# Shaping a minibinder for a bacterial amidohydrolase

The target is N(4)-acetylcytidine amidohydrolase from Klebsiella pneumoniae.

Target sequence: MQANDITFFQRFQEDILAGRKTITIRDAAESHFKPGDVLRVGRYEDDGYFCTIAVTATSTVTLDTLTEEHARQENMTLEQLRQVIMEIYPAEDRFYVIEFKRL

Its partner is an 82-residue minibinder that meets it with two helices and a C-terminal loop.

Starting binder sequence: NNNIDPDSEAGRQERLRLLALFRAARAAKRRLRAVYKARYDASSSTREKARLQRLYNYERGFILRKMKYYIAELERLEFLYF

Structure prediction before any mutation:
């Protein structure tokens, strides 16, 4: 079936295509991806396919173990990233970092 | 509401409300995808696969209109995403 496997906000499309964004931080609903998975990528706004990625690594983090590199890839300060994650996932204490490369 | 100051408590509460609605729509889209993909993968009929793809696209469109609205409102409130 033509259906995207993972979605991003449209404002990140250019960063993903250029290789500037190579991580995403998700909740448990997207904790099943594994290194070697090949994923169709779409936009949240219209579910439009725009590229394919390969998962290169996965890890778990908490708000306290987020790094400056995580924040840099999201174009935020670390404090902004923590605040945004708390707002998106207010009931979660564990987050899943998916590292990927554009194919 | 276009008049809410994003830096106010009212702006914060409106962001939390919109994020809850967005998460619900996202979860609904994931469930929809899972149901249609299971039916699609189980079928050996090219015609049935095409029908299932059209039905998925149709039902997904309703959810996407909601998500587009929530995203636009969150952007107006200056919410930063990752």
């Amino acid at each position: 079936m033509q259906a995207n496997d993972i979605t991003f906000f449209q404002r990140f499309q250019e960063d993903i295509l250029a290789g500037r964004k190579t991580i995403t931080i998700r909740d448990a609903a997207e904790s099943h991806f594994k290194p070697g998975d090949v994923l169709r990528v779409g936009r949240y706004e219209d579910d439009g396919y725009f590229c394919t990625i390969a998962v290169t690594a996965t890890s778990t983090v908490t708000l306290d173990t987020l790094t400056e590199e995580h924040a840099r890839q999201e174009n935020m300060t670390l404090e902004q990233l923590r605040q945004v994650i708390m707002e998106i996932y207010p009931a979660e204490d564990r987050f899943y970092v998916i590292e990927f490369k554009r194919l | 509401n276009n008049n809410i100051d994003p830096d106010s408590e009212a702006g914060r509460q409106e962001r939390l409300r919109l994020l809850a609605l967005f998460r619900a729509a996202r979860a609904a889209k994931r469930r929809l995808r899972a149901v249609y993909k299971a039916r699609y993968d189980a079928s050996s009929s090219t015609r049935e696969k095409a029908r299932l793809q059209r039905l998925y696209n149709y039902e997904r469109g309703f959810i996407l209109r909601k998500m587009k609205y929530y995203i636009a409102e969150l952007e107006r409130l200056e919410f930063l995403y990752f």

The site on the target includes its N-terminus (M1 to A3), aromatic residues F9 and Y44, an acidic loop (E45 to D47), and a hydrophobic patch of I25, V84, I85 and I88 beside E87.

All structures and all effects on binding here are computed, not measured. Each mutant is compared with the parent, meaning the best design so far. Substitutions are always in the binder, and target residues are labelled as such.

## Along the two helices

Problem: Does R23F with R60M make the binder–target association less stable?

Solution: Yes, association is predicted to become less stable, so the parent stays. In helix 1, R23 hydrogen-bonds to the backbone of target I88 and touches target P90, whereas F23 simply rests against target I88 and Y89. In helix 2, R60 forms a salt bridge with target D47, which M60 hardly reaches. Losing either polar link could explain the drop.

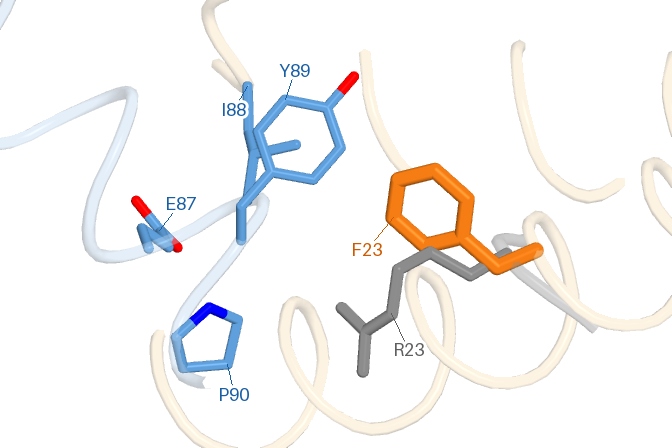
R23F beside target E87, I88, Y89 and P90, with the old side chain gray, the new one orange and target residues blue. Each close-up shows one of several predicted models, with close polar atoms joined by dashes; the description keeps to bonds found in a majority of the models.

Problem: I'm deciding whether to order the Q53S mutant. Does it bind better or worse than the parent?

Solution: Neither; predicted binding is about the same, and the parent stays. Q53, in helix 2, lies against target Q2 and hydrogen-bonds to its backbone. The shorter serine only grazes target M1. Meanwhile Y40 gains a hydrogen bond to the target M1 backbone, so the glutamine's contacts seem dispensable or replaceable.

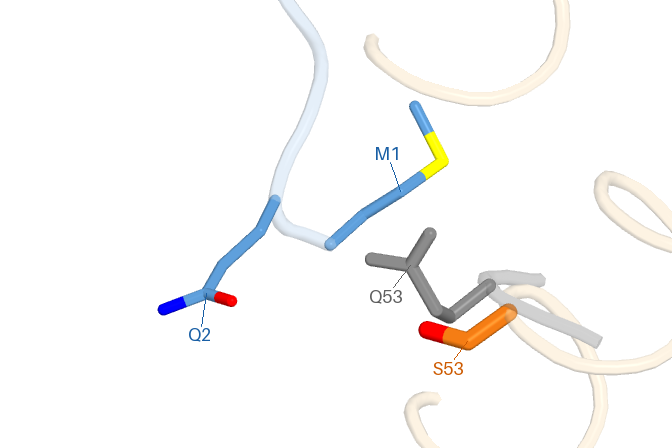
Q53S beside target M1 and Q2.

Problem: Is binding diminished in the mutant carrying F22V and L80V?

Solution: No, it is predicted to be undiminished, though neither substitution is kept. F22, in helix 1, sits against target F9 and Y44, while valine finds no lasting contact. Loop position 80 only brushes the target with either side chain. A new salt bridge between E75 and target R11 may offset the lost aromatic packing.

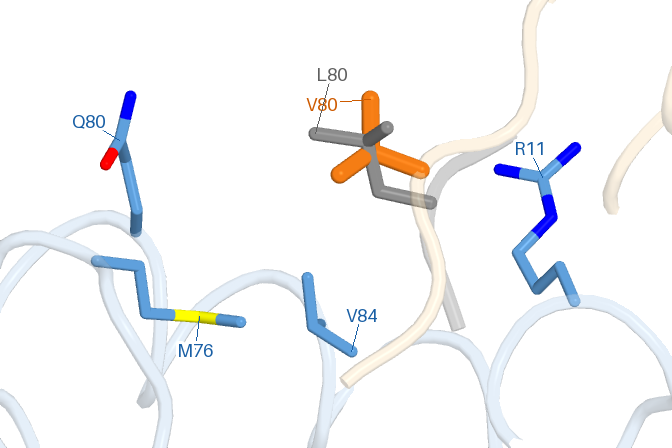
L80V near target R11, M76, Q80 and V84.

Problem: Where does the mutant with L19F and R33F land relative to the parent?

Solution: Above it in the predictions, and it becomes the new parent. Both positions are in helix 1. Position 19 shifts from target E87 to target I88, a more natural partner for a hydrophobic side chain. R33 touches target A3, hydrogen-bonds to the target N4 backbone and pairs with target D5; F33 instead lies across target M1, Q2 and A3. Better nonpolar packing is a plausible cause, but neither substitution is tested alone.

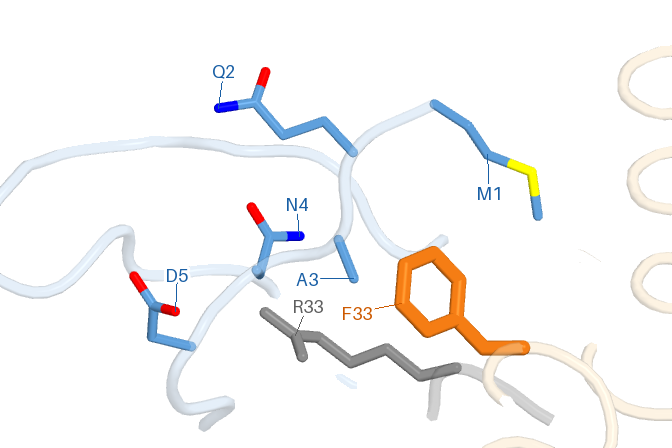
R33F beside target residues M1 through D5.

## Around the target's acidic loop

Problem: Is binding lost with Y56Q and R60H?

Solution: Yes, predicted binding declines sharply, and the parent stays. In helix 2, Q56 still touches target M1 as the tyrosine does, but F33 loses its own contact with that methionine. H60 replaces the salt bridge to target D47 with a hydrogen bond and packing. Histidine is mostly uncharged, so the lost charge pairing is a likely contributor, consistent with the mutant containing R60M.

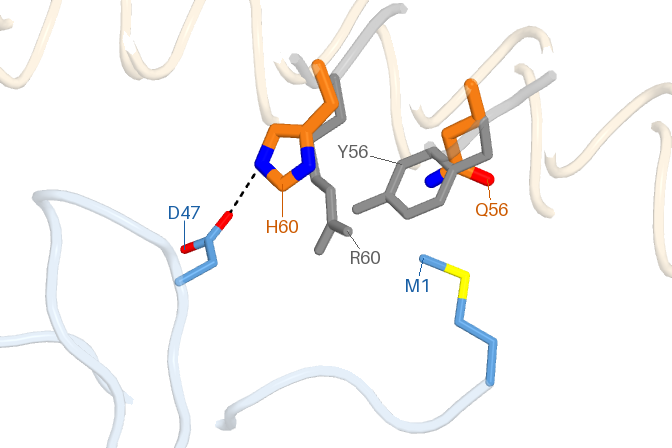
R60H and Y56Q with target M1 and D47.

Problem: What is the expected effect of K68R on complex formation?

Solution: Complex formation is predicted to be favoured, and K68R joins the parent. The lysine in helix 2 scarcely meets target E45, whereas arginine lies against it and hydrogen-bonds to its backbone. The charge is unchanged, so the gain probably comes from arginine's longer reach and its broad, hydrogen-donating guanidinium group.

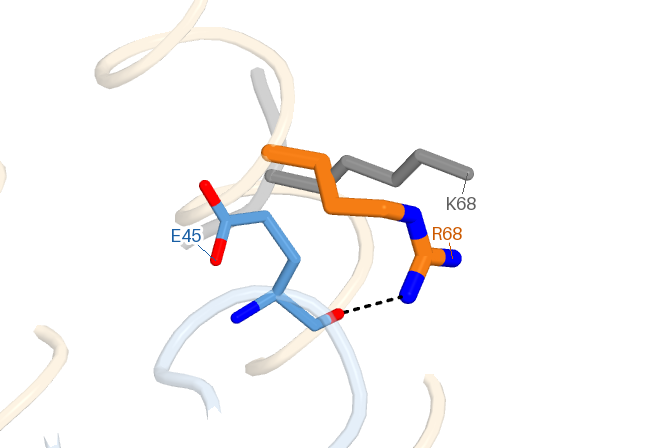
K68R beside target E45.

Problem: Do K29N, Q53V and F82N together make the association less stable?

Solution: No, modelled stability is about the same, and the parent stays. In helix 1, N29 offers target D47 a hydrogen bond in place of lysine's salt bridge and packing. V53 settles against target M1, which the glutamine only skims. At the binder's C-terminus, F82 contacts target I25, E74, L81, V84, I85 and I88, while N82 keeps only target I25 and bonds to its backbone. The contacts do not readily explain why shedding so much packing is tolerated.

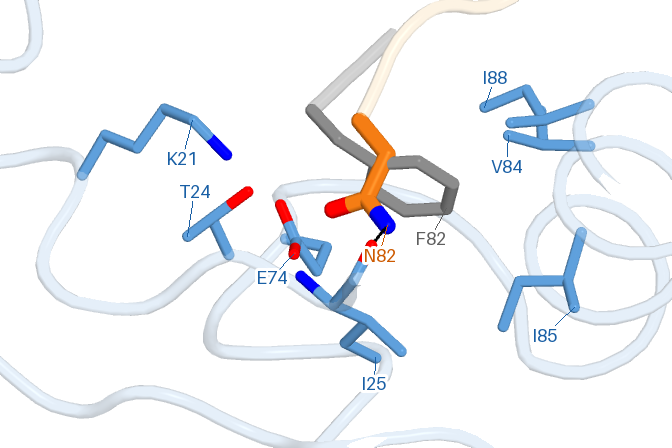
F82N among target K21, T24, I25, E74, V84, I85 and I88.

Problem: Suppose I order K29N alone. Does it bind better or worse than the parent?

Solution: Worse; predicted binding drops, so K29 stays. The salt bridge and packing with target D47 again give way to a neutral hydrogen bond, which suggests that this aspartate prefers a positive partner. It also suggests that Q53V, F82N or both compensate in the preceding mutant.

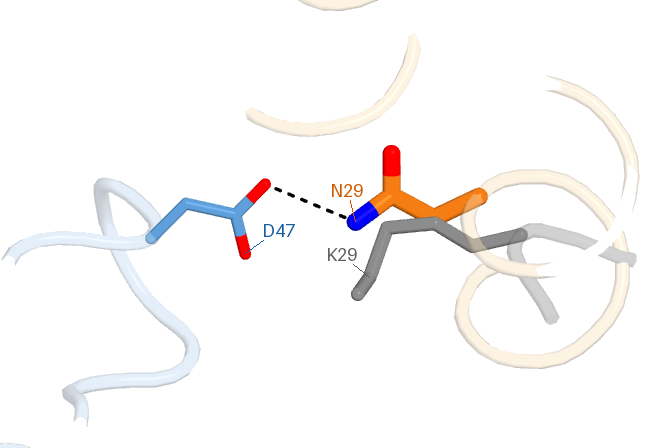
K29N beside target D47.

Problem: Is binding diminished in the mutant combining R12Y, F33H and I71N?

Solution: Yes, it is predicted to be greatly diminished, and nothing is carried forward. In helix 1, Y12 makes fuller contact with target E87 than the arginine does, while H33 keeps target M1 and A3 but loses target Q2. In helix 2, N71 still touches target F9 and Y44, adding a backbone hydrogen bond to the latter, but loses target E45. More polar side chains at two packing positions may be the cost, though their shares cannot be separated.

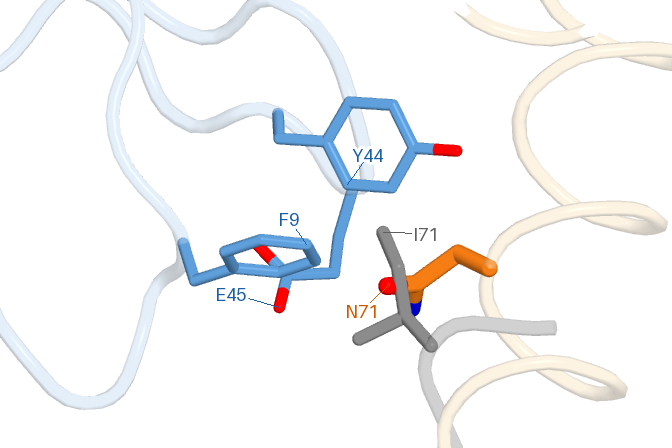
I71N beside target F9, Y44 and E45.

## The binder's tail and the neighbouring helices

Problem: Where does the mutant with R26N, L80K and F82L land relative to the parent?

Solution: Above it, by prediction, and all three substitutions enter the parent. In helix 1, binder R26 forms a salt bridge with target E30 and a hydrogen bond with target Y44, but sits close to the target's own R26. N26 gives up both bonds, escapes the like charge and still rests on target Y44.

In the tail, position 80 moves from target F9 and R11 to target V84. L82 retains the phenylalanine's contacts, including a backbone hydrogen bond to target T24, and adds another to target K21 along with packing on target M76. Reduced repulsion and a better-seated tail could both contribute.

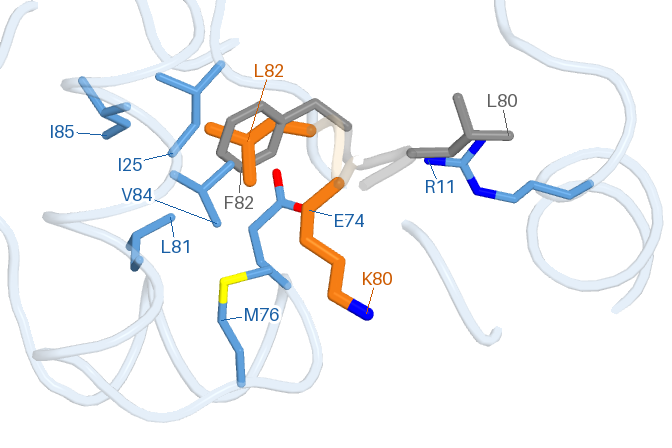
F82L and L80K among target R11, I25, E74, M76, L81, V84 and I85.

Problem: Is binding lost with L16I?

Solution: No, it is predicted to be preserved, and the parent keeps L16. Both isomers lean on target E87 from helix 1, so the side chain's branching seems to matter little here.

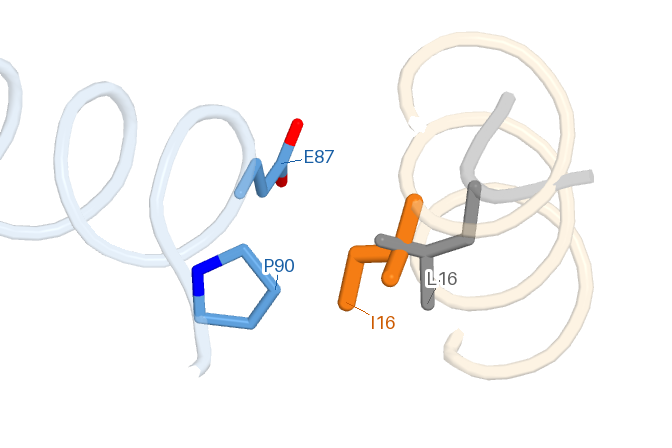
L16I near target E87 and P90.

Problem: What should R60K do to complex formation?

Solution: It is predicted to leave complex formation unaffected, and R60 stays. Lysine reproduces arginine's packing and salt bridge with target D47. Methionine and histidine lack that bridge and both appear in poorer mutants, albeit with other substitutions. Together, these results point to positive charge as the useful feature.

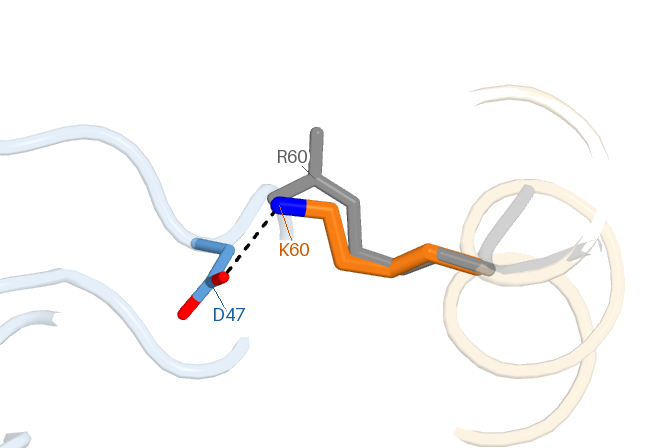
R60K beside target D47.

Problem: Does L82P make the association less stable?

Solution: No, computed stability is about the same, and L82 stays. Proline touches target I25, V84 and I88 but loses target E74, M76, L81 and I85. It preserves the backbone hydrogen bonds to target K21 and T24 and adds one to the target I25 backbone. As with asparagine here, hydrogen bonding may make up for reduced packing.

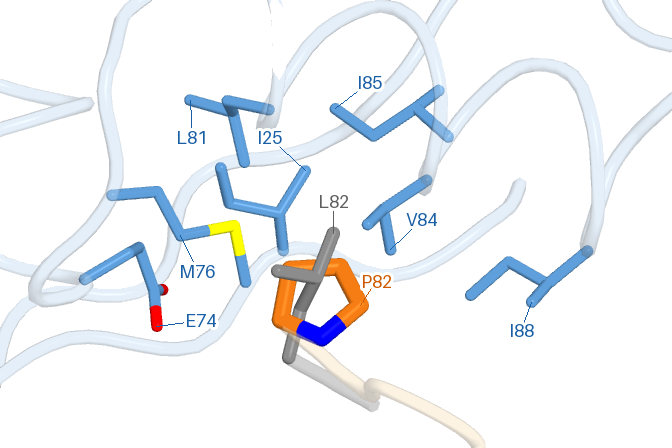
L82P among target I25, E74, M76, L81, V84, I85 and I88.

## The middle of helix 2 and the ends of helix 1

Problem: I'm considering an order for L64Q. Does it bind better or worse than the parent?

Solution: Slightly worse; predicted binding dips, and L64 stays. Leucine rests against target D46, whereas glutamine hydrogen-bonds to the backbone of target Y44 and E45. K29 and R60 also lose packing on target D47, and M67 on target Y44. The new bonds apparently fall just short of repaying those losses and the cost of stripping water from an amide.

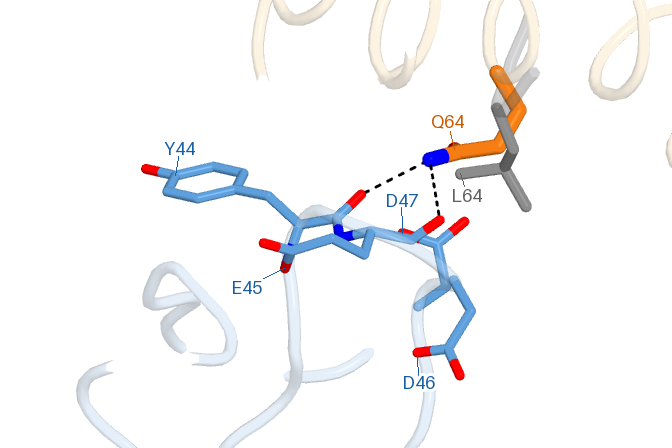
L64Q beside target Y44, E45, D46 and D47.

Problem: Is binding diminished with Y40V, L64Y and I71V together?

Solution: Yes, modelled binding is greatly diminished, and the parent stays. V40 still touches target M1 from helix 1, though with a smaller side chain, and K37 loses its hydrogen bond to that residue's backbone. Y64 extends leucine's packing from target D46 to target D47 and hydrogen-bonds to both. V71 keeps target F9 but loses target E45, as N71 does. Trimming two packing residues may outweigh the new bonds, or tyrosine may itself fit poorly.

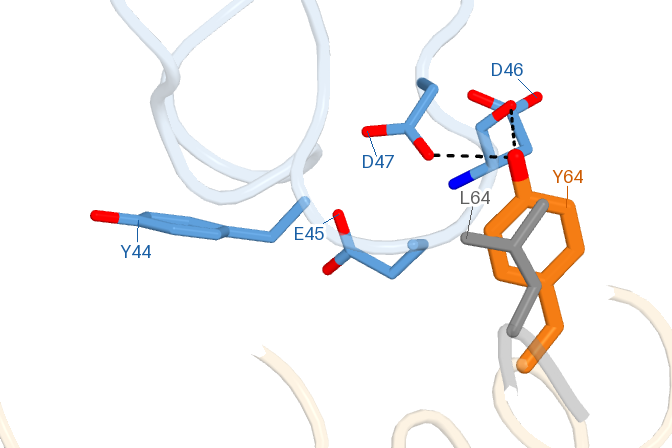
L64Y beside target Y44, E45, D46 and D47.

Problem: Where does the mutant with L16I and L55Q land relative to the parent?

Solution: On par in the predictions, so neither substitution is kept. I16 maintains the contact with target E87 and also reaches target P90. Position 55, in helix 2, has no persistent target contact as leucine or glutamine, which fits a result like that of L16I alone.

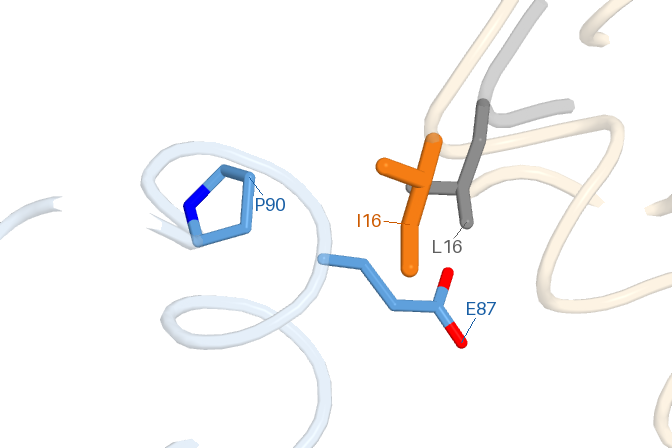
L16I with target E87 and P90.

## The whole interface

The best design carries L19F, R26N, R33F, K68R, L80K and F82L. It is predicted to bind far better than the start, and its interface is modelled with confidence.

Final binder sequence: NNNIDPDSEAGRQERLRLFALFRAANAAKRRLFAVYKARYDASSSTREKARLQRLYNYERGFILRKMRYYIAELERLEFKYL

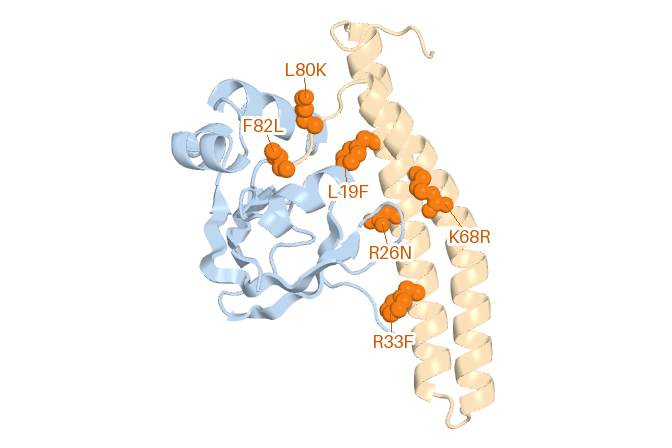
The final complex, with the target pale blue, the binder pale orange and side chains that differ from the start as orange spheres.

At the target's acidic loop, the predictions favor positive side chains: lysine at binder position 29 and arginine or lysine at 60 for target D47, and arginine at 68 for target E45. These preferences draw support from single substitutions.

Elsewhere they favor nonpolar packing, with F19 on target I88, F33 across the target's N-terminus, L64 on target D46, and I71 against target F9 and E45. They also favor neutral N26 combined with K80 and L82, the last filling the hydrophobic patch while its backbone bonds to target K21 and T24. Except for L64, the support comes from grouped substitutions, and position 82 accepts proline too. Positions 16, 53 and 55 tolerate the replacements tried.

The predictions argue against removing the positive charges facing target D47 and, more tentatively, against a positive charge near target R26, histidine at 33, or a smaller or polar residue at 71. They also give no reason to trade established packing at position 64 for extra hydrogen bonds.